# Side-chain edits in a minibinder against a Bacteroidota acylphosphatase

The site on this acylphosphatase from Bacteroidota posed a mixed chemical problem. A helix exposed aromatic and aliphatic side chains, flanked by a basic loop and a strand with acidic residues in and beyond it. A binder had to cover the nonpolar surface while accommodating the charges and backbone groups around it.

Target sequence: MNTAIQIYVSGTLWKRGFRFYSMQKAVEYGICGTVNYGESHHEIIIHAEGDEKAIEKFVQWCSVGSPSCRIKKIETKPVGFLNYKTFDIIEN

Starting sequence of the 87-residue minibinder: MSEEERKILERILFIALASLMIAAEISGDNKEKTKKAEELIKKLAEKVKRKGIDFDKLDEYLEKYRNPENIEDAIKLAERVLEKLEQ

A model of the two together, with the target as the first chain:
């Protein structure tokens, strides 16, 4: 029922609010974890923990992003639980 | 709470949340200005959820209120709304 995944979002993402909109969606769907830019600003990395169906909805939203984003690719992989209690923007 | 009062609450919450999300989107990744917005977006979204308000209408507000907005003003609005709701 509960699952943990890492989501890799590629596209036009820099300064387009993806991370802020993802926080609103994470609260809406009940998802905990983190969001940050990858090695380049053309990639965003999300750790998401939550109900399997909520995670599916969240991943589908990631393919849309904020209105000013342009999403090119989404990849996911299962990961171990880190037991986050909230969803936060981090700087890695 | 009456249905009229619930509709007013929904509207106030969505205006504050949408305004802040749009302002944060437009301001980019300026850390000083957007760090407070991060906290308030989460708090506002939690209030919508805890009040049982359907998020489906948020998209309508995000489309309707797509005017450039000063992020400081959006923050002040969000803070005022959250203060009133904690009574």
């Amino acid at each position: 029922m509960n699952t943990a995944i890492q989501i890799y979002v590629s596209g036009t993402l820099w300064k387009r609010g993806f991370r802020f909109y993802s926080m609103q969606k994470a609260v809406e769907y009940g998802i905990c974890g983190t969001v940050n830019y990858g090695e380049s600003h053309h990639e965003i990395i999300i750790h998401a923990e939550g109900d399997e169906k909520a995670i599916e909805k969240f991943v589908q939203w990631c393919s849309v992003g904020s209105p000013s984003c342009r999403i090119k690719k989404i990849e996911t992989k299962p990961v171990g639980f880190l037991n986050y209690k909230t969803f936060d923007i981090i700087e890695n | 709470m009456s249905e009229e009062e619930r509709k007013i609450l929904e509207r106030i919450l969505f205006i504050a949340l949408a305004s802040l999300m749009i302002a944060a989107e437009i301001s980019g990744d300026n850390k000083e200005k957007t760090k407070k917005a991060e906290e308030l977006i989460k708090k506002l979204a939690e209030k919508v959820k805890r009040k049982g308000i359907d998020f489906d209408k948020l998209d309508e507000y995000l489309e309707k209120y797509r005017n450039p907005e000063n992020i400081e003003d959006a923050i002040k609005l969000a803070e005022r709304v959250l203060e009133k709701l904690e009574q």

Every structure and outcome here reflects how a computational model saw the interface, and none was measured in a laboratory. Each round edited the current lead, initially the starting design, and was compared with it. Edits were carried forward only when the variant ranked better, and edited positions always refer to the binder.

## The aromatic patch and its borders

Round 1 combined K to G at position 31 with I to L at position 41. The lysine had formed a salt bridge with target E91, and the isoleucine had rested on target F20. The variant ranked far worse. Leucine touched target F20 and M23, but glycine made no lasting contact, and binder K42 lost its hydrogen bond to target T86. The missing salt bridge or a helix loosened by glycine may have been responsible, although neither edit was isolated.

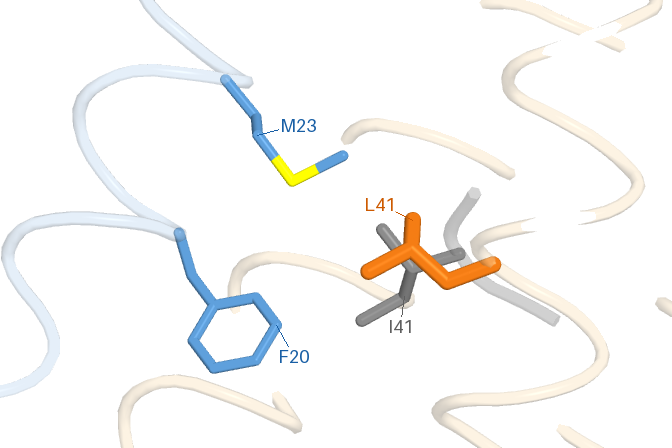
I to L at position 41 beside target F20 and M23, with the old binder laid onto the new pose, the old side chain gray, the new one orange and target residues blue. Here and below, any dashes link polar atoms that lie close in one sampled model; the text goes by what most predictions agree on, which may be fewer bonds.

Round 2 changed L to M at position 58, which had lain against target Q24. Predicted binding was reduced. Methionine kept no steady contact, and the hydrogen bond from binder R66 to target Y21 disappeared. Branched leucine probably filled this space better than a flexible chain.

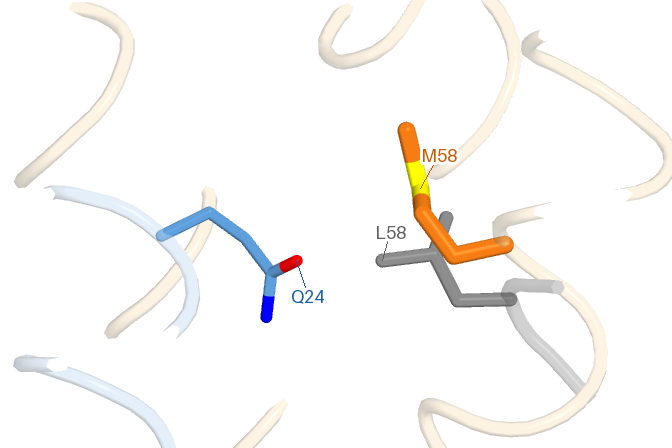
L to M at position 58, shown with target Q24.

Round 3 made four edits: E to F at position 25, E to Q at position 38, I to L at position 41 and L to R at position 62. Binder E25 had touched target R16, G17 and Y21 and hydrogen-bonded to Y21 and S68. Binder E38 had met target F20, M23 and I89, while positions 41 and 62 had touched target F20 and Y21, respectively. The predicted effect was strongly negative. The binder could no longer be placed reliably, and no single edit could be blamed.

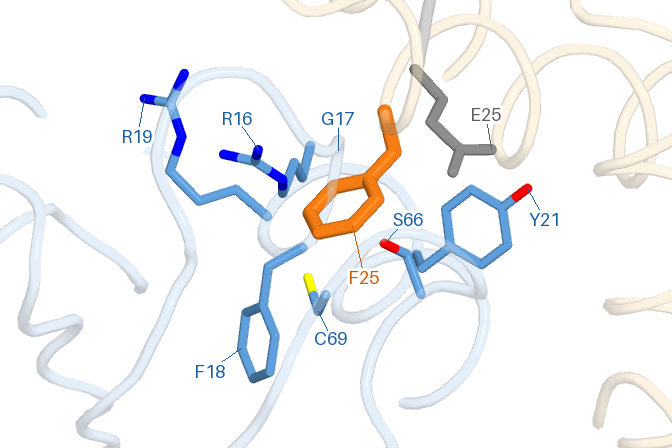
E to F at position 25 near target R16, G17, R19 and Y21, with the variant laid onto the earlier design's pose.

Round 4 tested E to F at position 25 alone, replacing the glutamate beside target R16, G17 and Y21. This was predicted to be highly damaging. No dependable pose emerged, suggesting that a bulky, uncharged ring could not replace a carboxylate at the basic loop.

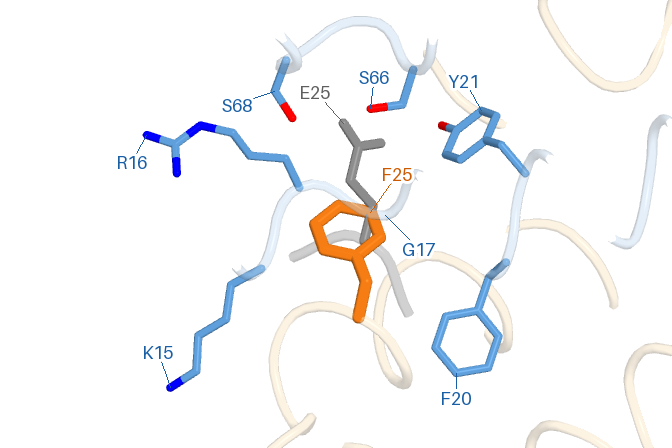
E to F at position 25 among target K15, R16, G17, F20 and Y21.

Round 5 paired E to K at position 25, facing that loop, with I to F at position 41, over target F20. The design ranked far worse, and its placement was uncertain. Lysine may have been repelled by the target's basic residues, though crowding by the new ring could also have contributed.

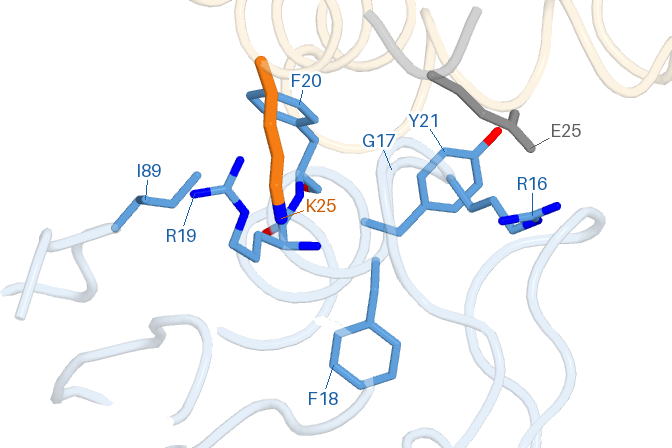
E to K at position 25 near target R16, R19 and F20, with the variant laid onto the earlier design's pose.

Round 6 introduced E to A at position 38 and I to A at position 41. Both old residues had touched target F20, and the glutamate had also reached target M23 and I89. The predicted effect was negative. Both alanines still met F20, now joined by binder A37, but position 38 lost its other contacts. The short side chains probably covered the patch less fully.

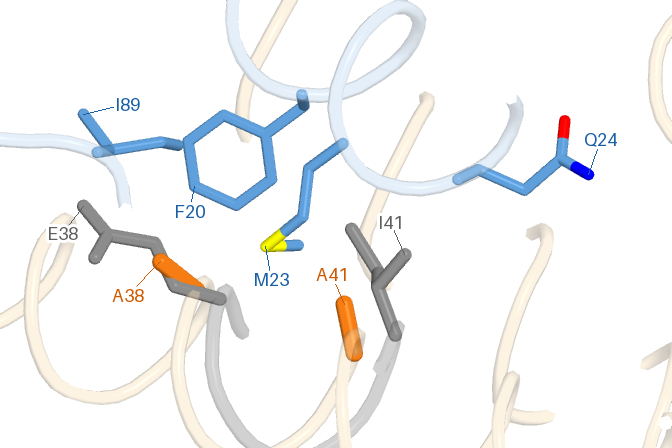
E to A at position 38 and I to A at position 41, with target F20, M23, Q24 and I89.

Round 7 changed E to Q at position 38, against target F20, M23 and I89, and D to P at position 59, which had lacked a steady contact. Predicted binding was improved, and both edits entered the current lead. Glutamine kept the packing and added a hydrogen bond to the backbone of target I89, while proline grazed target Y21 and P67. Binder E25 gained a salt bridge with target R19, although binder R66 lost its bond to Y21. An amide can donate hydrogen bonds where a carboxylate cannot, which may have suited the strand, but either edit could have supplied the gain.

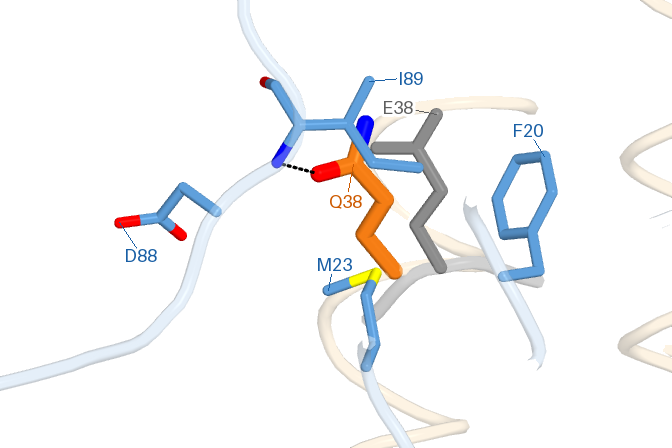
E to Q at position 38 beside target F20, M23, D88 and I89.

## The target helix and neighbouring loops

Round 8 combined M to I at position 21, E to W at position 25, K to Y at position 42 and E to F at position 63. The methionine had touched target F20, Y21 and Q24, and binder E25 had paired with target R19. The lysine had bonded to target T86, F87 and D88, and binder E63 had met target P67. Predicted binding was greatly reduced. Tryptophan stayed by the loop and tyrosine by the strand, but neither could form the earlier salt bridge, a plausible cost. Isoleucine made only glancing contact and phenylalanine none that lasted, so the cause remained unresolved.

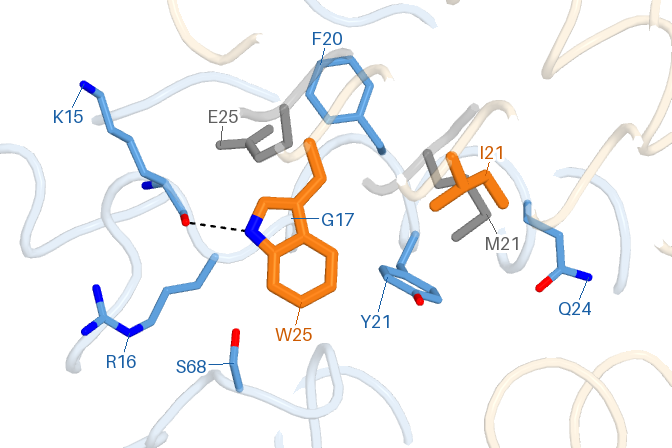
E to W at position 25 and M to I at position 21, with target K15, R16, G17, F20, Y21 and Q24.

Round 9 changed F to N at position 55, whose ring had covered target Q24 and E28. The variant ranked worse. Asparagine hydrogen-bonded to E28 but left Q24, and an exposed polar bond apparently did not repay the lost packing.

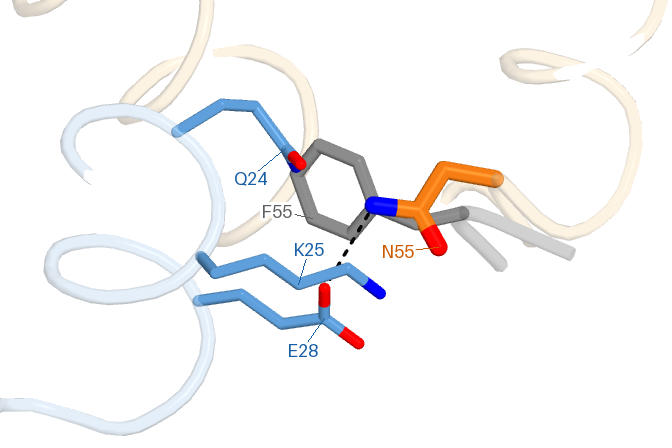
F to N at position 55 next to target Q24, K25 and E28.

In round 10, the edit was M to E at position 21, amid target F20, Y21 and Q24. It was predicted to be severely damaging. Glutamate touched the same residues, but binder E25, K42 and K49 lost hydrogen bonds to target K15, T86 and V27, respectively. Removing a charge from water to set it against aromatic rings was probably costly.

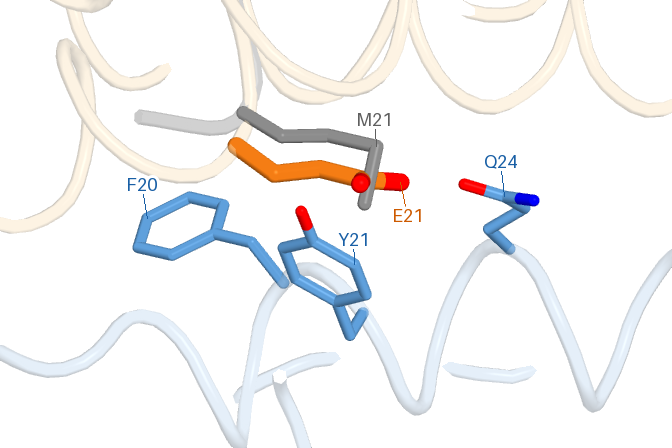
M to E at position 21, shown with target F20, Y21 and Q24.

Round 11 tried P to I at position 59, where proline had only brushed target Y21 and P67. The predicted effect was large and negative. Isoleucine packed against P67, so the contacts did not explain the result. Proline may have helped shape the start of the binder's third helix.

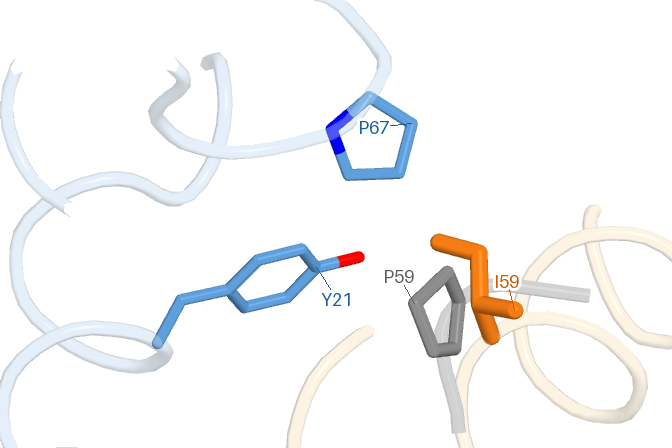
P to I at position 59 near target Y21 and P67.

Round 12 changed E to D at position 25. The glutamate had lain along target K15, R16, G17 and F20, paired with R19, and hydrogen-bonded to Y37 and the K15 backbone. The variant ranked better and became the current lead. Aspartate kept the salt bridge and bonded to the backbone of target R16 and G17, though binder K42 lost its bond to target T86. The shorter side chain likely placed the carboxylate more favorably against the loop's amides.

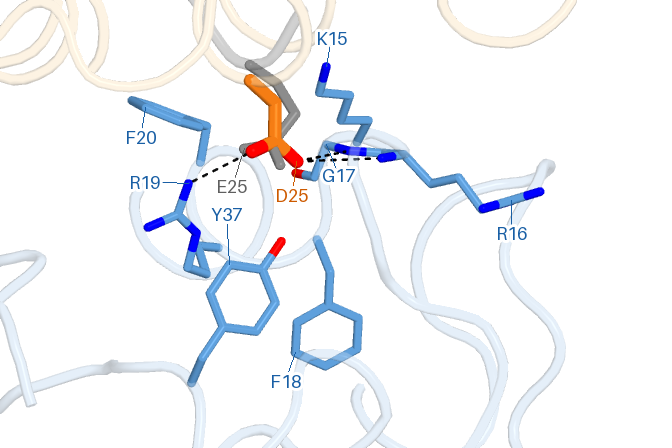
E to D at position 25 among target K15, R16, G17, R19, F20 and Y37.

## The strand and the rim

Round 13 applied Q to M at position 38, F to M at position 55, P to L at position 59 and R to M at position 66. In that order, the old residues had bonded to target I89, covered target Q24 and E28, grazed target Y21 and P67, and touched target S68. Predicted binding was sharply reduced, and no reliable pose remained. Losing the ring and the proline fitted earlier results, but the contributions could not be separated.

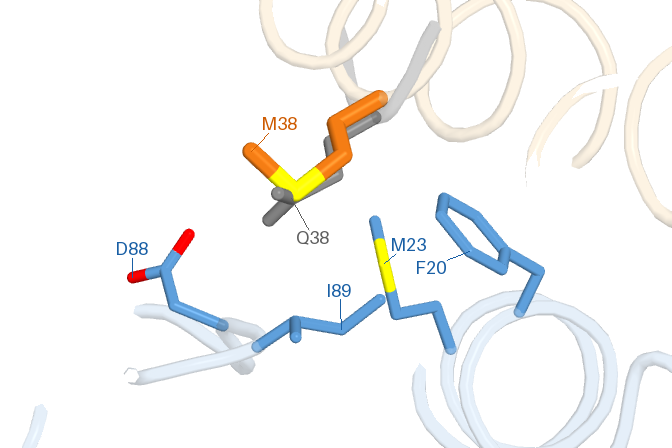
Q to M at position 38 with target F20, M23, D88 and I89.

Round 14 made the edits Q to K at position 38, P to E at position 59, L to M at position 62 and R to H at position 66. The glutamine had bonded to target I89, the proline and leucine had faced target Y21 and P67, and the arginine had met target S68. The combination ranked worse. Lysine kept the packing without the backbone bond, glutamate made faint contacts, methionine matched leucine's, and histidine held none. The lost bond or the lost proline may have mattered.

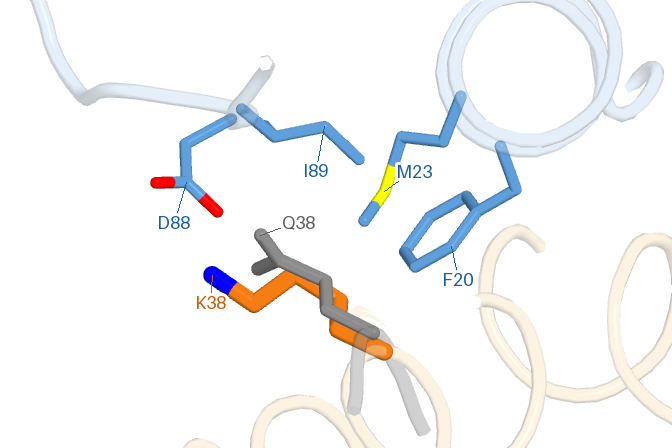
Q to K at position 38 with target F20, M23, D88 and I89.

Round 15 changed G to E at position 28, a binder loop residue with no regular target contact. Predicted binding was essentially unchanged, and the edit was not kept. A new salt bridge to target R19 appeared, perhaps offset by the loss of the bond between binder Q38 and target I89.

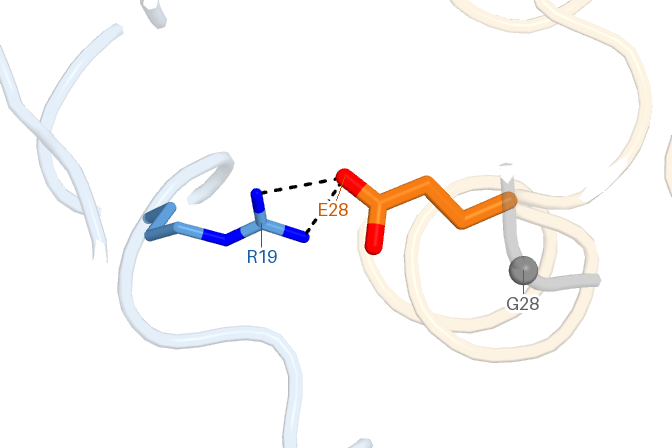
G to E at position 28 beside target R19.

Round 16 tested R to K at position 66, which had leaned on target S68. The edit was predicted to be tolerated, with no clear gain, so arginine stayed. Lysine made no persistent contact, suggesting that this rim interaction contributed little.

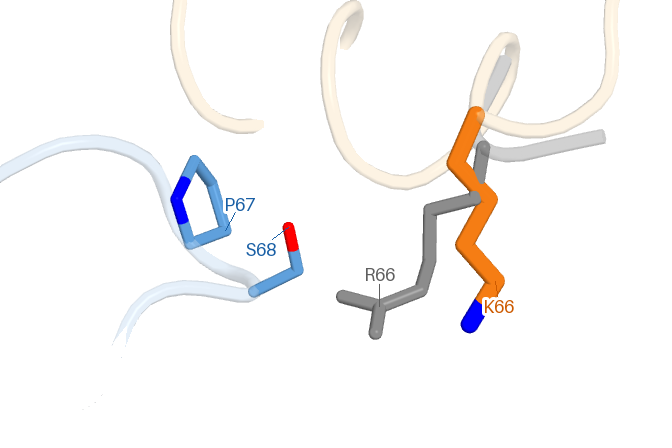
R to K at position 66 near target P67 and S68.

## The binder helices around target F20

Round 17 paired A to G at position 24, which had touched target F20, with K to G at position 33, which had no steady target partner. The design ranked far worse. Binder G24 scarcely reached the ring, and binder G33 remained out of contact. Loss of the methyl group and glycine's tendency to weaken helices were both possible causes.

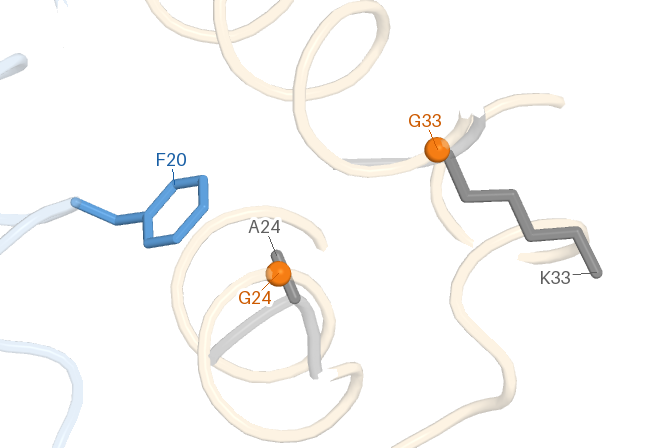
A to G at position 24 and K to G at position 33, with target F20.

Round 18 combined M to I at position 21, I to M at position 22, A to S at position 45 and D to E at position 73. Binder M21 had met target F20, Y21 and Q24, and binder I22 had skimmed target R16 and G17. The alanine had touched target Q24 and V27, while the aspartate lacked steady contacts. The set was predicted to be advantageous, and all four edits were kept. Binder I21 now lay against target G17, F20 and Y21, binder M22 against target R16, and binder I41 also reached target Q24. Contacts at positions 45 and 73 stayed the same. A closer fit at the loop may have explained the gain, although no edit was tested alone.

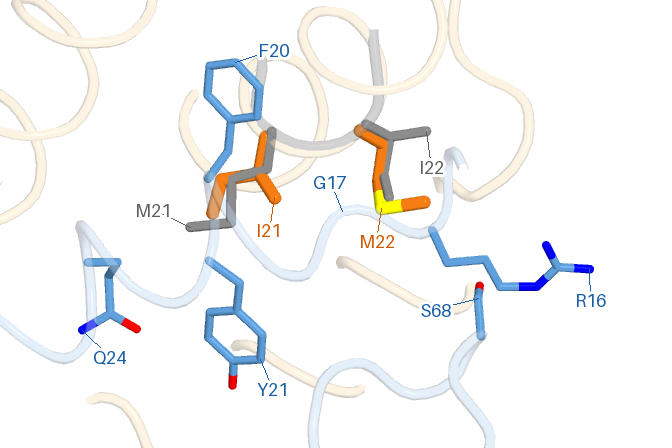
M to I at position 21 and I to M at position 22, with target R16, G17, F20, Y21 and Q24.

Round 19 introduced M to N at position 22, T to W at position 34, Q to W at position 38 and P to M at position 59. The methionine had touched target R16, the threonine and glutamine had shared target F20, and the proline had brushed target Y21 and P67. The predicted effect was strongly negative. The complex had no trustworthy pose, so crowding by the tryptophans and loss of the proline remained conjectures.

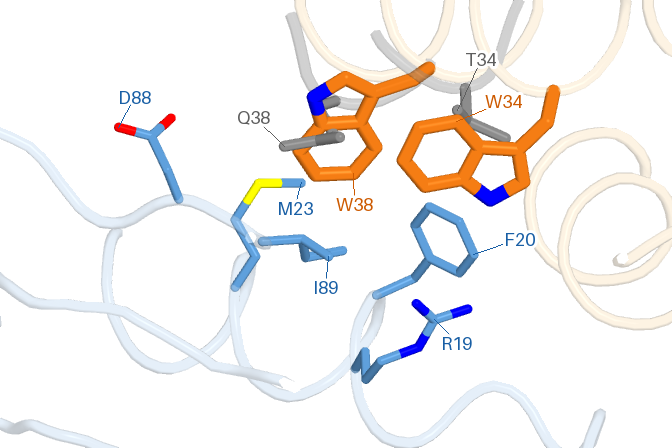
Q to W at position 38 and T to W at position 34, with target R19, F20, M23, D88 and I89.

## The whole interface

The best design came from round 18 and ranked far better than the start, with a confidently predicted interface. It carried Q38 and P59 from round 7, D25 from round 12, and I21, M22, S45 and E73 from round 18.

Final sequence: MSEEERKILERILFIALASLIMAADISGDNKEKTKKAQELIKKLSEKVKRKGIDFDKLPEYLEKYRNPENIEEAIKLAERVLEKLEQ

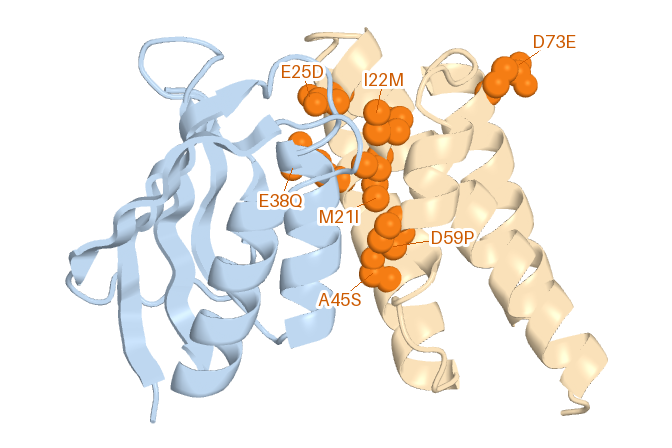
The final complex, with the target pale blue, the binder pale orange and side chains that differ from the start as orange spheres.

The predictions favored a nonpolar cover over target F20, Y21 and Q24, bordered by well-placed polar groups. On the binder, that meant methionine or isoleucine at position 21, a ring at 55 and leucine at 58, with A24, T34, I41 and L62 completing the modelled packing. At position 25 they favored an acid, aspartate over glutamate, to meet target R19 and the loop backbone. Proline was preferred at 59 despite its slight contact. Support for glutamine at 38, bonded to target I89, and for lysines at 31 and 42, paired with target E91 and D88, came only from combined edits.

The predictions disfavored an acid at position 21 and phenylalanine at 25. Combinations that put lysine or tryptophan at 25, glycines in the helices, or tryptophans over target F20 also ranked poorly. An added hydrogen bond or salt bridge at the rim brought no predicted benefit when an existing contact was lost in exchange.